Fitting a nanobody to a bacterial methyltransferase

The site on bacterial 3-demethylubiquinone-9 3-methyltransferase posed a problem of mixed chemistry. Its helices offered methionine, leucine and aromatic side chains, while the neighboring strands carried glutamate, glutamine and threonine. Covering such a surface removes water from both kinds of group, which is favorable for the first and costly for the second unless their hydrogen bonds are replaced. All structures and outcomes here were computed, not measured, and may not reflect real binding.

The target sequence was: MVRHRSAGGRRVLTPPEYTDAVSLEIRCDTQKELDHYWNRLLAGGGREVQCGWLIDRYGVRWQVTPHMLYDLARGDDPEAARRAFTAMMSMVKLDVATLEAAARGD

The starting nanobody, numbered sequentially rather than by an antibody scheme, was: QVQLQESGGGLVQAGGSLRLSCAASGNTSGIGSMGWYRQAPGKEREFVAGIYSRYILYADSVKGRFTISRDNAKNTVYLQMNSLKPEDTAVYYCAAQKAGSPEMYWGQGTQVTVSS

Folding the sequences together gives this model.
Amino acid sequence: MVRHRSAGGRRVLTPPEYTDAVSLEIRCDTQKELDHYWNRLLAGGGREVQCGWLIDRYGVRWQVTPHMLYDLARGDDPEAARRAFTAMMSMVKLDVATLEAAARGD
Amino acid sequence: QVQLQESGGGLVQAGGSLRLSCAASGNTSGIGSMGWYRQAPGKEREFVAGIYSRYILYADSVKGRFTISRDNAKNTVYLQMNSLKPEDTAVYYCAAQKAGSPEMYWGQGTQVTVSS
């Protein structure tokens, strides 16, 4: 995994779960920022995958994720994190409001 | 459509270690999460540890003592349990979820008994 610090939509190189293939990550502060990167990375022939993953037109694998998932993963409420991660498994593009509602138990 | 088989349970002295395994078979393509829950007599089933895509999560009661890992080539998840306590005595269940689906698959469970 290779990490590069950047403001407002961090680019991070993350290996896929099952392979040695290289992938990149963007951490987003808002849904608007997440939607922006999601759409821009798919433009020109990208393909949606799942759980915030996509493959761009050059075959590069990306994960576009909201910061709140990392906050939950590092937090002191593992049941809230579990609920949010379970909801994440049902998504393609990640939706912050839905993840937050899941974390709250709604 | 997905079958989960746990193994590795048994009787162990407090302070000891066990390693649980859970192998997935059947239609295993697209499994996005795998993990472990446990249920002690008279208690509700509780979350222990899970791998959700690239995220790993532990219940507070096991953090630092248990380690979850996954071998995707074998569709198998492991739970290394160290520094076991009598309070860890329970039936341990494997669980899995396919990406894009809310459906959960469950194993039959394996007994772990920690004697003092």

The binder's second complementarity-determining region (CDR2) supplied much of the starting interface, with Tyr52, Tyr55 and Leu57 gathered around target Phe85. Each mutant was made from and compared with the reference, meaning the best design so far. All substitutions were in the binder.

The first mutant combined p.Tyr55Gln, p.Ala59Ser, p.Gln97His and p.Lys98Arg, and predicted binding dropped. Binder Tyr55 had rested against target Leu69, Tyr70, Phe85 and Met88, and binder Gln97 against target Met89, while the other two positions contributed little contact. The mutant could not be placed reliably, so loss of the ring was only a plausible cause.

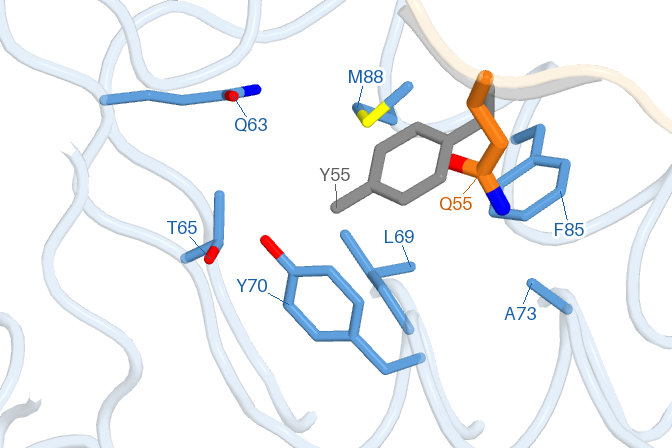
The p.Tyr55Gln substitution is overlaid on the reference pose near target Leu69, Tyr70 and Phe85, with the old side chain gray, the new one orange and target residues blue. Throughout, dashed lines are the polar contacts of just the one model drawn; the description keeps to bonds found in a majority of the models.

There was reason to expect that p.Ser33Asp with p.Ala59Asn weakened binding. In CDR1, Ser33 had touched target Met89, whereas binder Ala59 had no lasting partner. No dependable complex emerged, but a carboxylate beside methionine could have lost water without gaining a compensating charge.

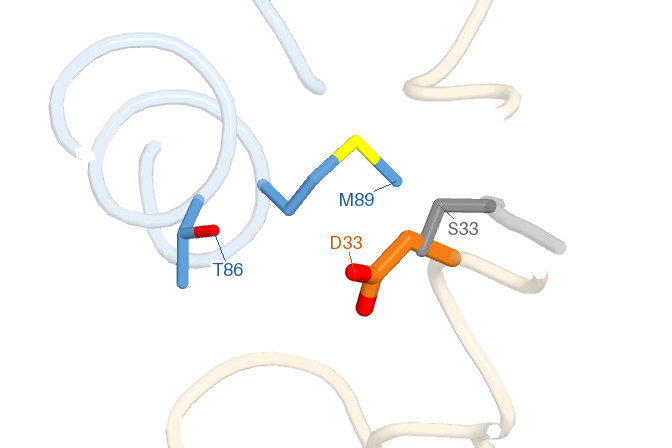
The p.Ser33Asp substitution is shown with target Thr86 and Met89.

After p.Tyr52Gln, p.Arg54Gln, p.Leu57Trp and p.Tyr58Asn, the modelled interface was far less stable. These changes removed a ring that had covered target Phe85 and Met89, neutralized the partner of target Glu25, and enlarged a leucine already fitted against a helix. The new arrangement was uncertain, and the effects could not be separated.

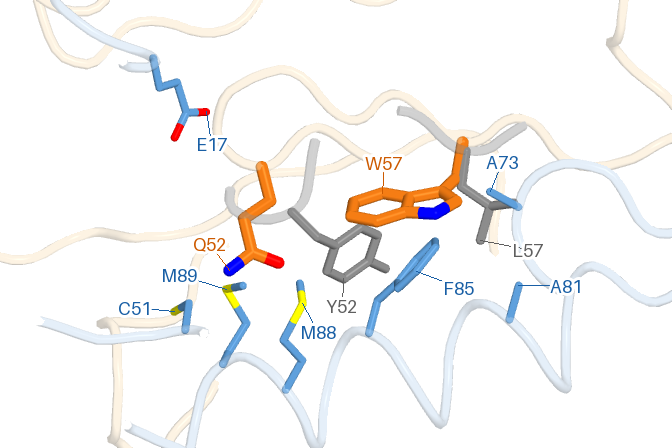
The p.Leu57Trp and p.Tyr52Gln substitutions are overlaid on the reference pose beside target Ala81, Phe85 and Met89.

For the mutant carrying p.Tyr55Lys, p.Leu57Ser, p.Tyr58Gln and p.Gly100Tyr, computed binding strength shrank greatly. Binder Leu57 had lain against target Pro78, Ala81, Arg82 and Phe85, and the backbone of CDR3 Gly100 had hydrogen-bonded to that of target Met89. No convincing pose remained, perhaps because two hydrophobic contacts, at binder positions 55 and 57, turned polar together.

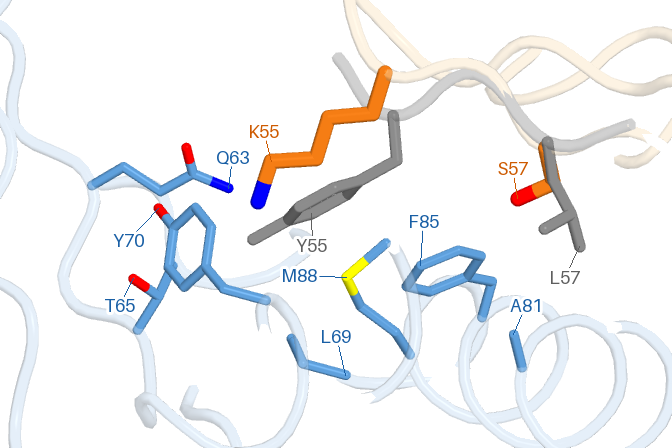
The p.Tyr55Lys and p.Leu57Ser substitutions appear on the reference pose with target Leu69, Tyr70, Ala81 and Phe85.

Introducing p.Arg54Glu and p.Tyr55Ile gave looser predicted binding. Binder Arg54 had formed a salt bridge with target Glu25 and hydrogen bonds with target Gln63 and Tyr70. Although the mutant's geometry was unresolved, glutamate would be expected to repel that acid, and branched isoleucine could not reproduce tyrosine's flat face.

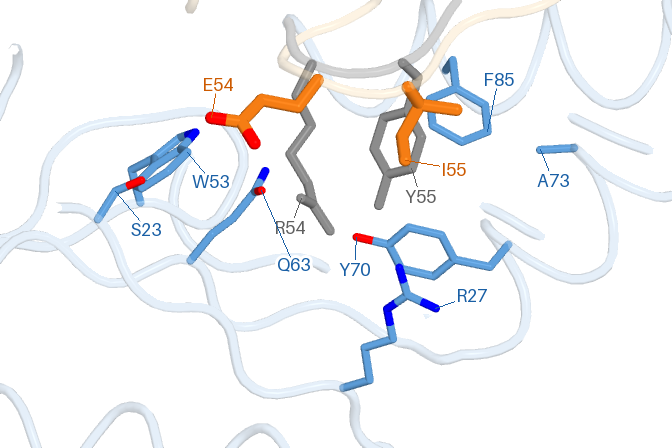
The p.Arg54Glu and p.Tyr55Ile substitutions are shown among target Arg27, Gln63, Tyr70 and Phe85.

The p.Pro102Thr mutant was expected to bind about as tightly as the reference. The pose moved, but either residue at this CDR3 position merely grazed target Ser90, suggesting that little depended on it. The substitution was not kept.

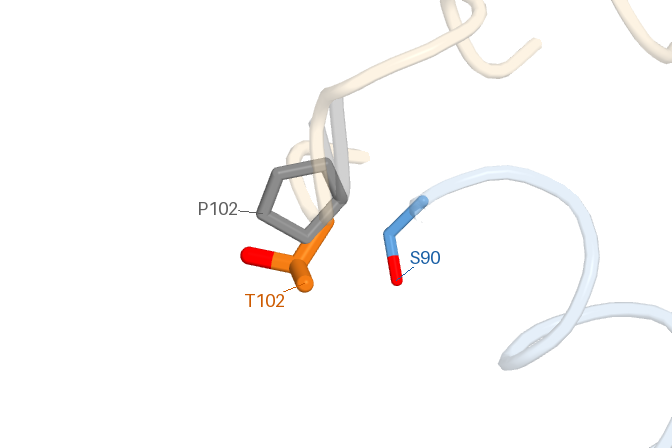
The p.Pro102Thr substitution is shown beside target Ser90.

With p.Tyr55Arg alone, binding fell sharply in the model. The complex became ill-defined, and this time a single position was responsible. The likely explanation was that a flexible, charged side chain poorly suited the largely nonpolar patch formed by target Leu69, Tyr70, Phe85 and Met88.

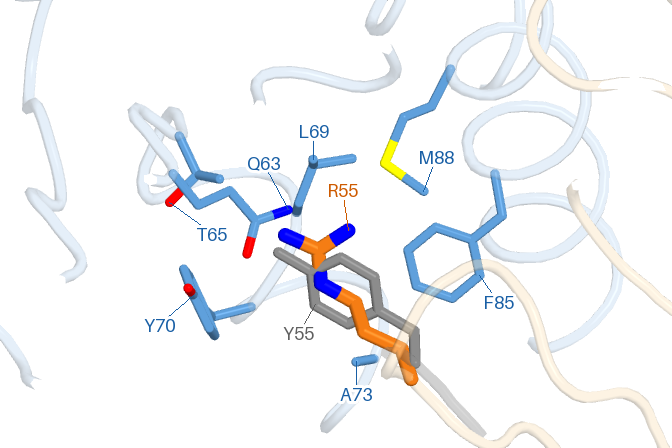
The p.Tyr55Arg substitution is overlaid on the reference pose near target Leu69, Tyr70, Phe85 and Met88.

The prediction for p.Arg54Tyr was weaker binding. In a shifted pose, the tyrosine leaned on target Trp53, and binder Gln97 gained a hydrogen bond to the backbone of target Thr86. These contacts apparently did not repay the loss of arginine's salt bridge and hydrogen bonds.

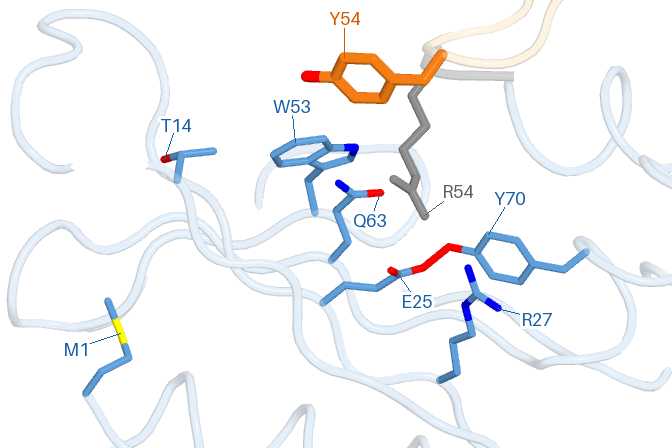
The p.Arg54Tyr substitution is shown with target Glu25, Arg27, Trp53 and Gln63.

The interface after p.Tyr52Arg was predicted to be much less stable. Binder Tyr52 had covered target Phe85 and Met89, and its replacement left no trustworthy pose. As at binder position 55, exchanging a ring for a charge probably sacrificed packing and made burial more expensive.

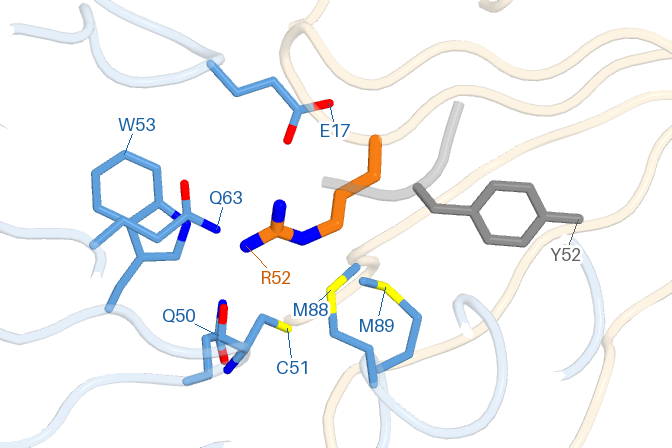
The p.Tyr52Arg substitution appears on the reference pose near target Cys51, Met88 and Met89.

For p.Ser29Leu with p.Tyr55Phe, predicted binding strength grew. Binder position 29 made no consistent contact before or after. The phenylalanine retained target Leu69, Tyr70, Phe85 and Met88 as neighbors, while a change in pose brought binder Arg54 against target Trp53. Removing the hydroxyl plausibly made the ring easier to bury, although it was not tested alone. This mutant became the reference.

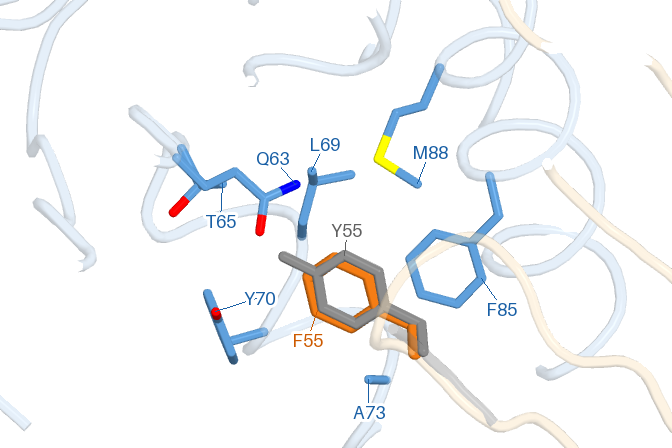
The p.Tyr55Phe substitution is shown among target Leu69, Tyr70, Phe85 and Met88.

Introducing p.Leu57Gln and p.Ala99His gave much looser computed binding. Binder Leu57 had sat against the target helix bearing Ala81 and Phe85, and CDR3 Ala99 against target Gln50. With no reliable structure to inspect, either an amide on the nonpolar surface or crowding by histidine remained a possible cause.

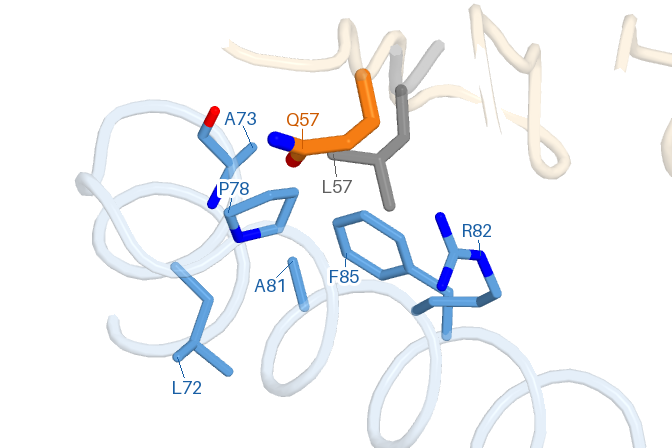
The p.Leu57Gln substitution is shown with target Pro78, Ala81, Arg82 and Phe85.

The mutant combining p.Ser53Leu, p.Ala99Ile, p.Gly100Arg and p.Ser101Gln was expected to bind more tightly than the reference. Binder position 53 traded a hydrogen bond to target Trp53 for packing against target Cys51 and Met88. In CDR3, Ile99 reached target Cys51 as well as Gln50, Arg100 kept the backbone bond to target Met89 while adding contact with target Ser90, and Gln101 had no regular partner.

Nearby, binder Tyr52 exchanged target Met89 for Arg82. Binder Arg54 gained hydrogen bonds to target Thr65 and Tyr70 and lost packing against target Glu25 and Trp53, though its salt bridge survived. Broader nonpolar coverage may have driven the improvement, but no substitution could be credited singly. All four passed into the new reference.

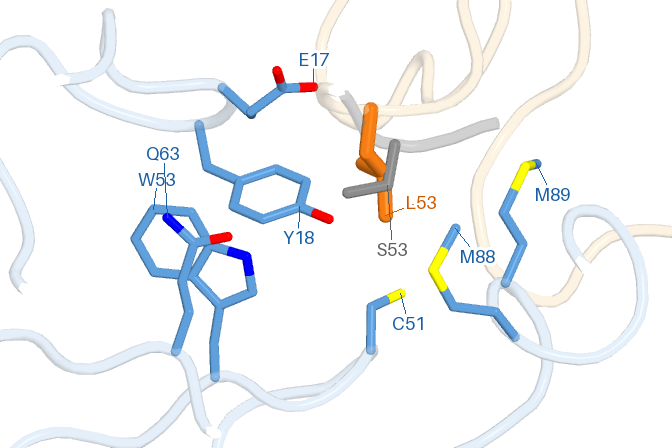
The p.Ser53Leu substitution is shown near target Cys51, Trp53 and Met88.

With p.Leu53Gly, p.Arg54Glu, p.Leu57Phe and p.Tyr58Asp, modelled binding dropped steeply. Glycine removed the side chain that had met target Cys51 and Met88, glutamate reversed the charge facing target Glu25, and phenylalanine added bulk against the helix. Binder Tyr58 had only brushed target Pro78. The mutant had no settled placement, and several losses may have compounded.

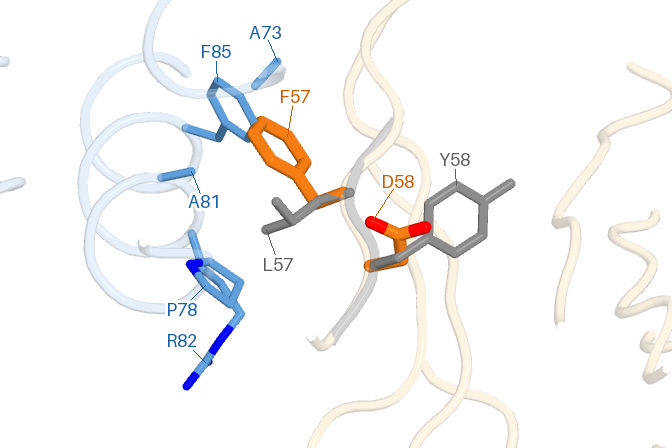
The p.Leu57Phe and p.Tyr58Asp substitutions are overlaid on the reference pose beside target Pro78, Arg82 and Phe85.

There was reason to expect much weaker binding from p.Leu53His with p.Gln97Met. A rigid, polar imidazole may have fitted poorly where leucine had met target Cys51 and Met88. However, binder Gln97 had contacted target Met89, and without a credible pose its replacement could not be excluded as the cause.

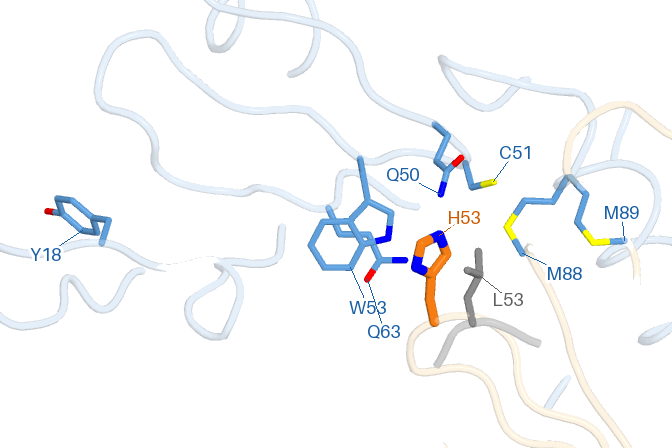
The p.Leu53His substitution is shown with target Cys51, Trp53, Met88 and Met89.

After p.Arg54Lys, the computed interface was more stable. Lysine preserved the salt bridge to target Glu25 and the hydrogen bonds to target Gln63 and Thr65. It gave up the hydrogen bond to target Tyr70 but now packed against that ring and target Thr65. Its smaller charged group seemed to fit this polar corner better, and the mutant became the reference.

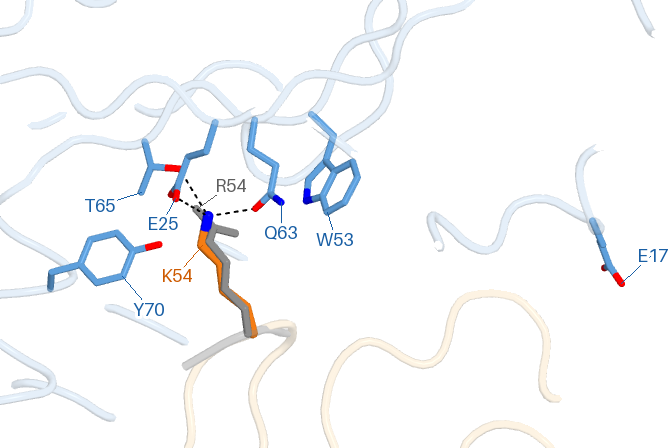
The p.Arg54Lys substitution is shown among target Glu25, Gln63, Thr65 and Tyr70.

For p.Gly32Asn with p.Phe55Tyr, predicted binding strength shrank greatly. The pose changed, and the ring left target Leu69, Tyr70 and Met88 to lie against target Ala81, Arg82 and Phe85. Binder Tyr37 and Tyr52 lost their respective hydrogen bond and packing with target Arg82, and binder Lys54 lost its bond to target Thr65.

The hydroxyl might have displaced the ring, yet the starting design had accommodated tyrosine. Binder Asn32 made no lasting contact where glycine had skimmed target Met89, but it could have altered the shape of CDR1. The cause remained open, and neither substitution was kept.

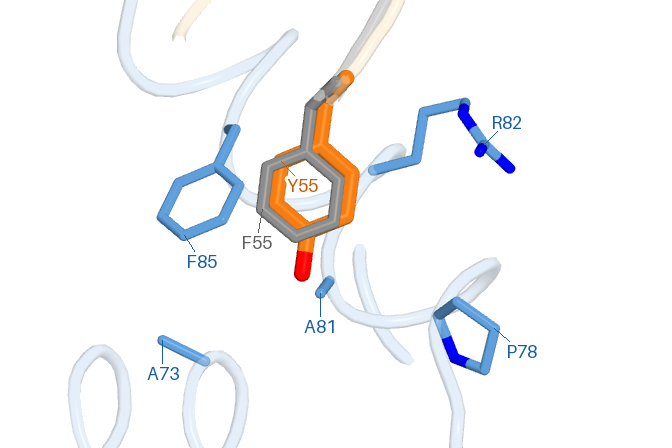
The p.Phe55Tyr substitution is shown near target Ala81, Arg82 and Phe85, with the reference binder overlaid on the new pose.

The best design therefore carried p.Ser29Leu, p.Ser53Leu, p.Arg54Lys, p.Tyr55Phe, p.Ala99Ile, p.Gly100Arg and p.Ser101Gln. It was predicted to bind far better than the starting nanobody, through a confidently modelled interface.

Its sequence was: QVQLQESGGGLVQAGGSLRLSCAASGNTLGIGSMGWYRQAPGKEREFVAGIYLKFILYADSVKGRFTISRDNAKNTVYLQMNSLKPEDTAVYYCAAQKIRQPEMYWGQGTQVTVSS

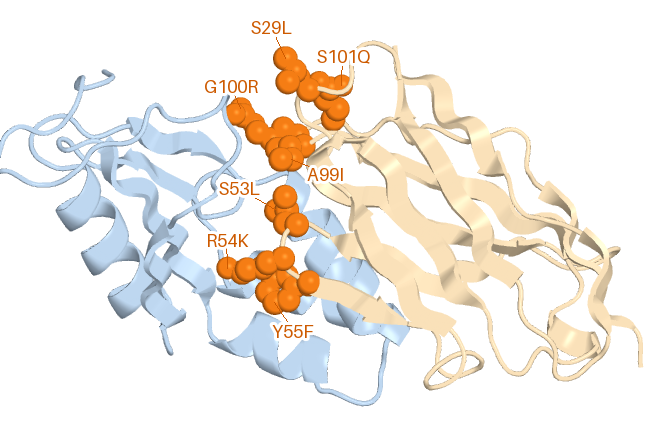
The final complex shows the target in pale blue and the binder in pale orange, with side chains that differ from the start as orange spheres.

Overall, the predictions favored a hydrophobic CDR2 face with one well-placed positive charge. Binder positions 52 and 55 suited aromatic rings, tyrosine and phenylalanine respectively, and position 57 suited leucine, all three meeting target Phe85. Position 54 suited a cation that could pair with target Glu25 and donate hydrogen bonds nearby, with lysine preferred to arginine. On evidence from a combined change, aliphatic side chains at binder positions 53 and 99 were favored around target Cys51, while position 100 maintained its backbone bond to target Met89.

The predictions most directly disfavored arginine in place of either ring and tyrosine in place of the cation. Mutants with an acid at binder position 33 or 54, glycine or histidine at 53, or a polar or aromatic residue at 57 also fared poorly, although each carried other substitutions that may have shared responsibility.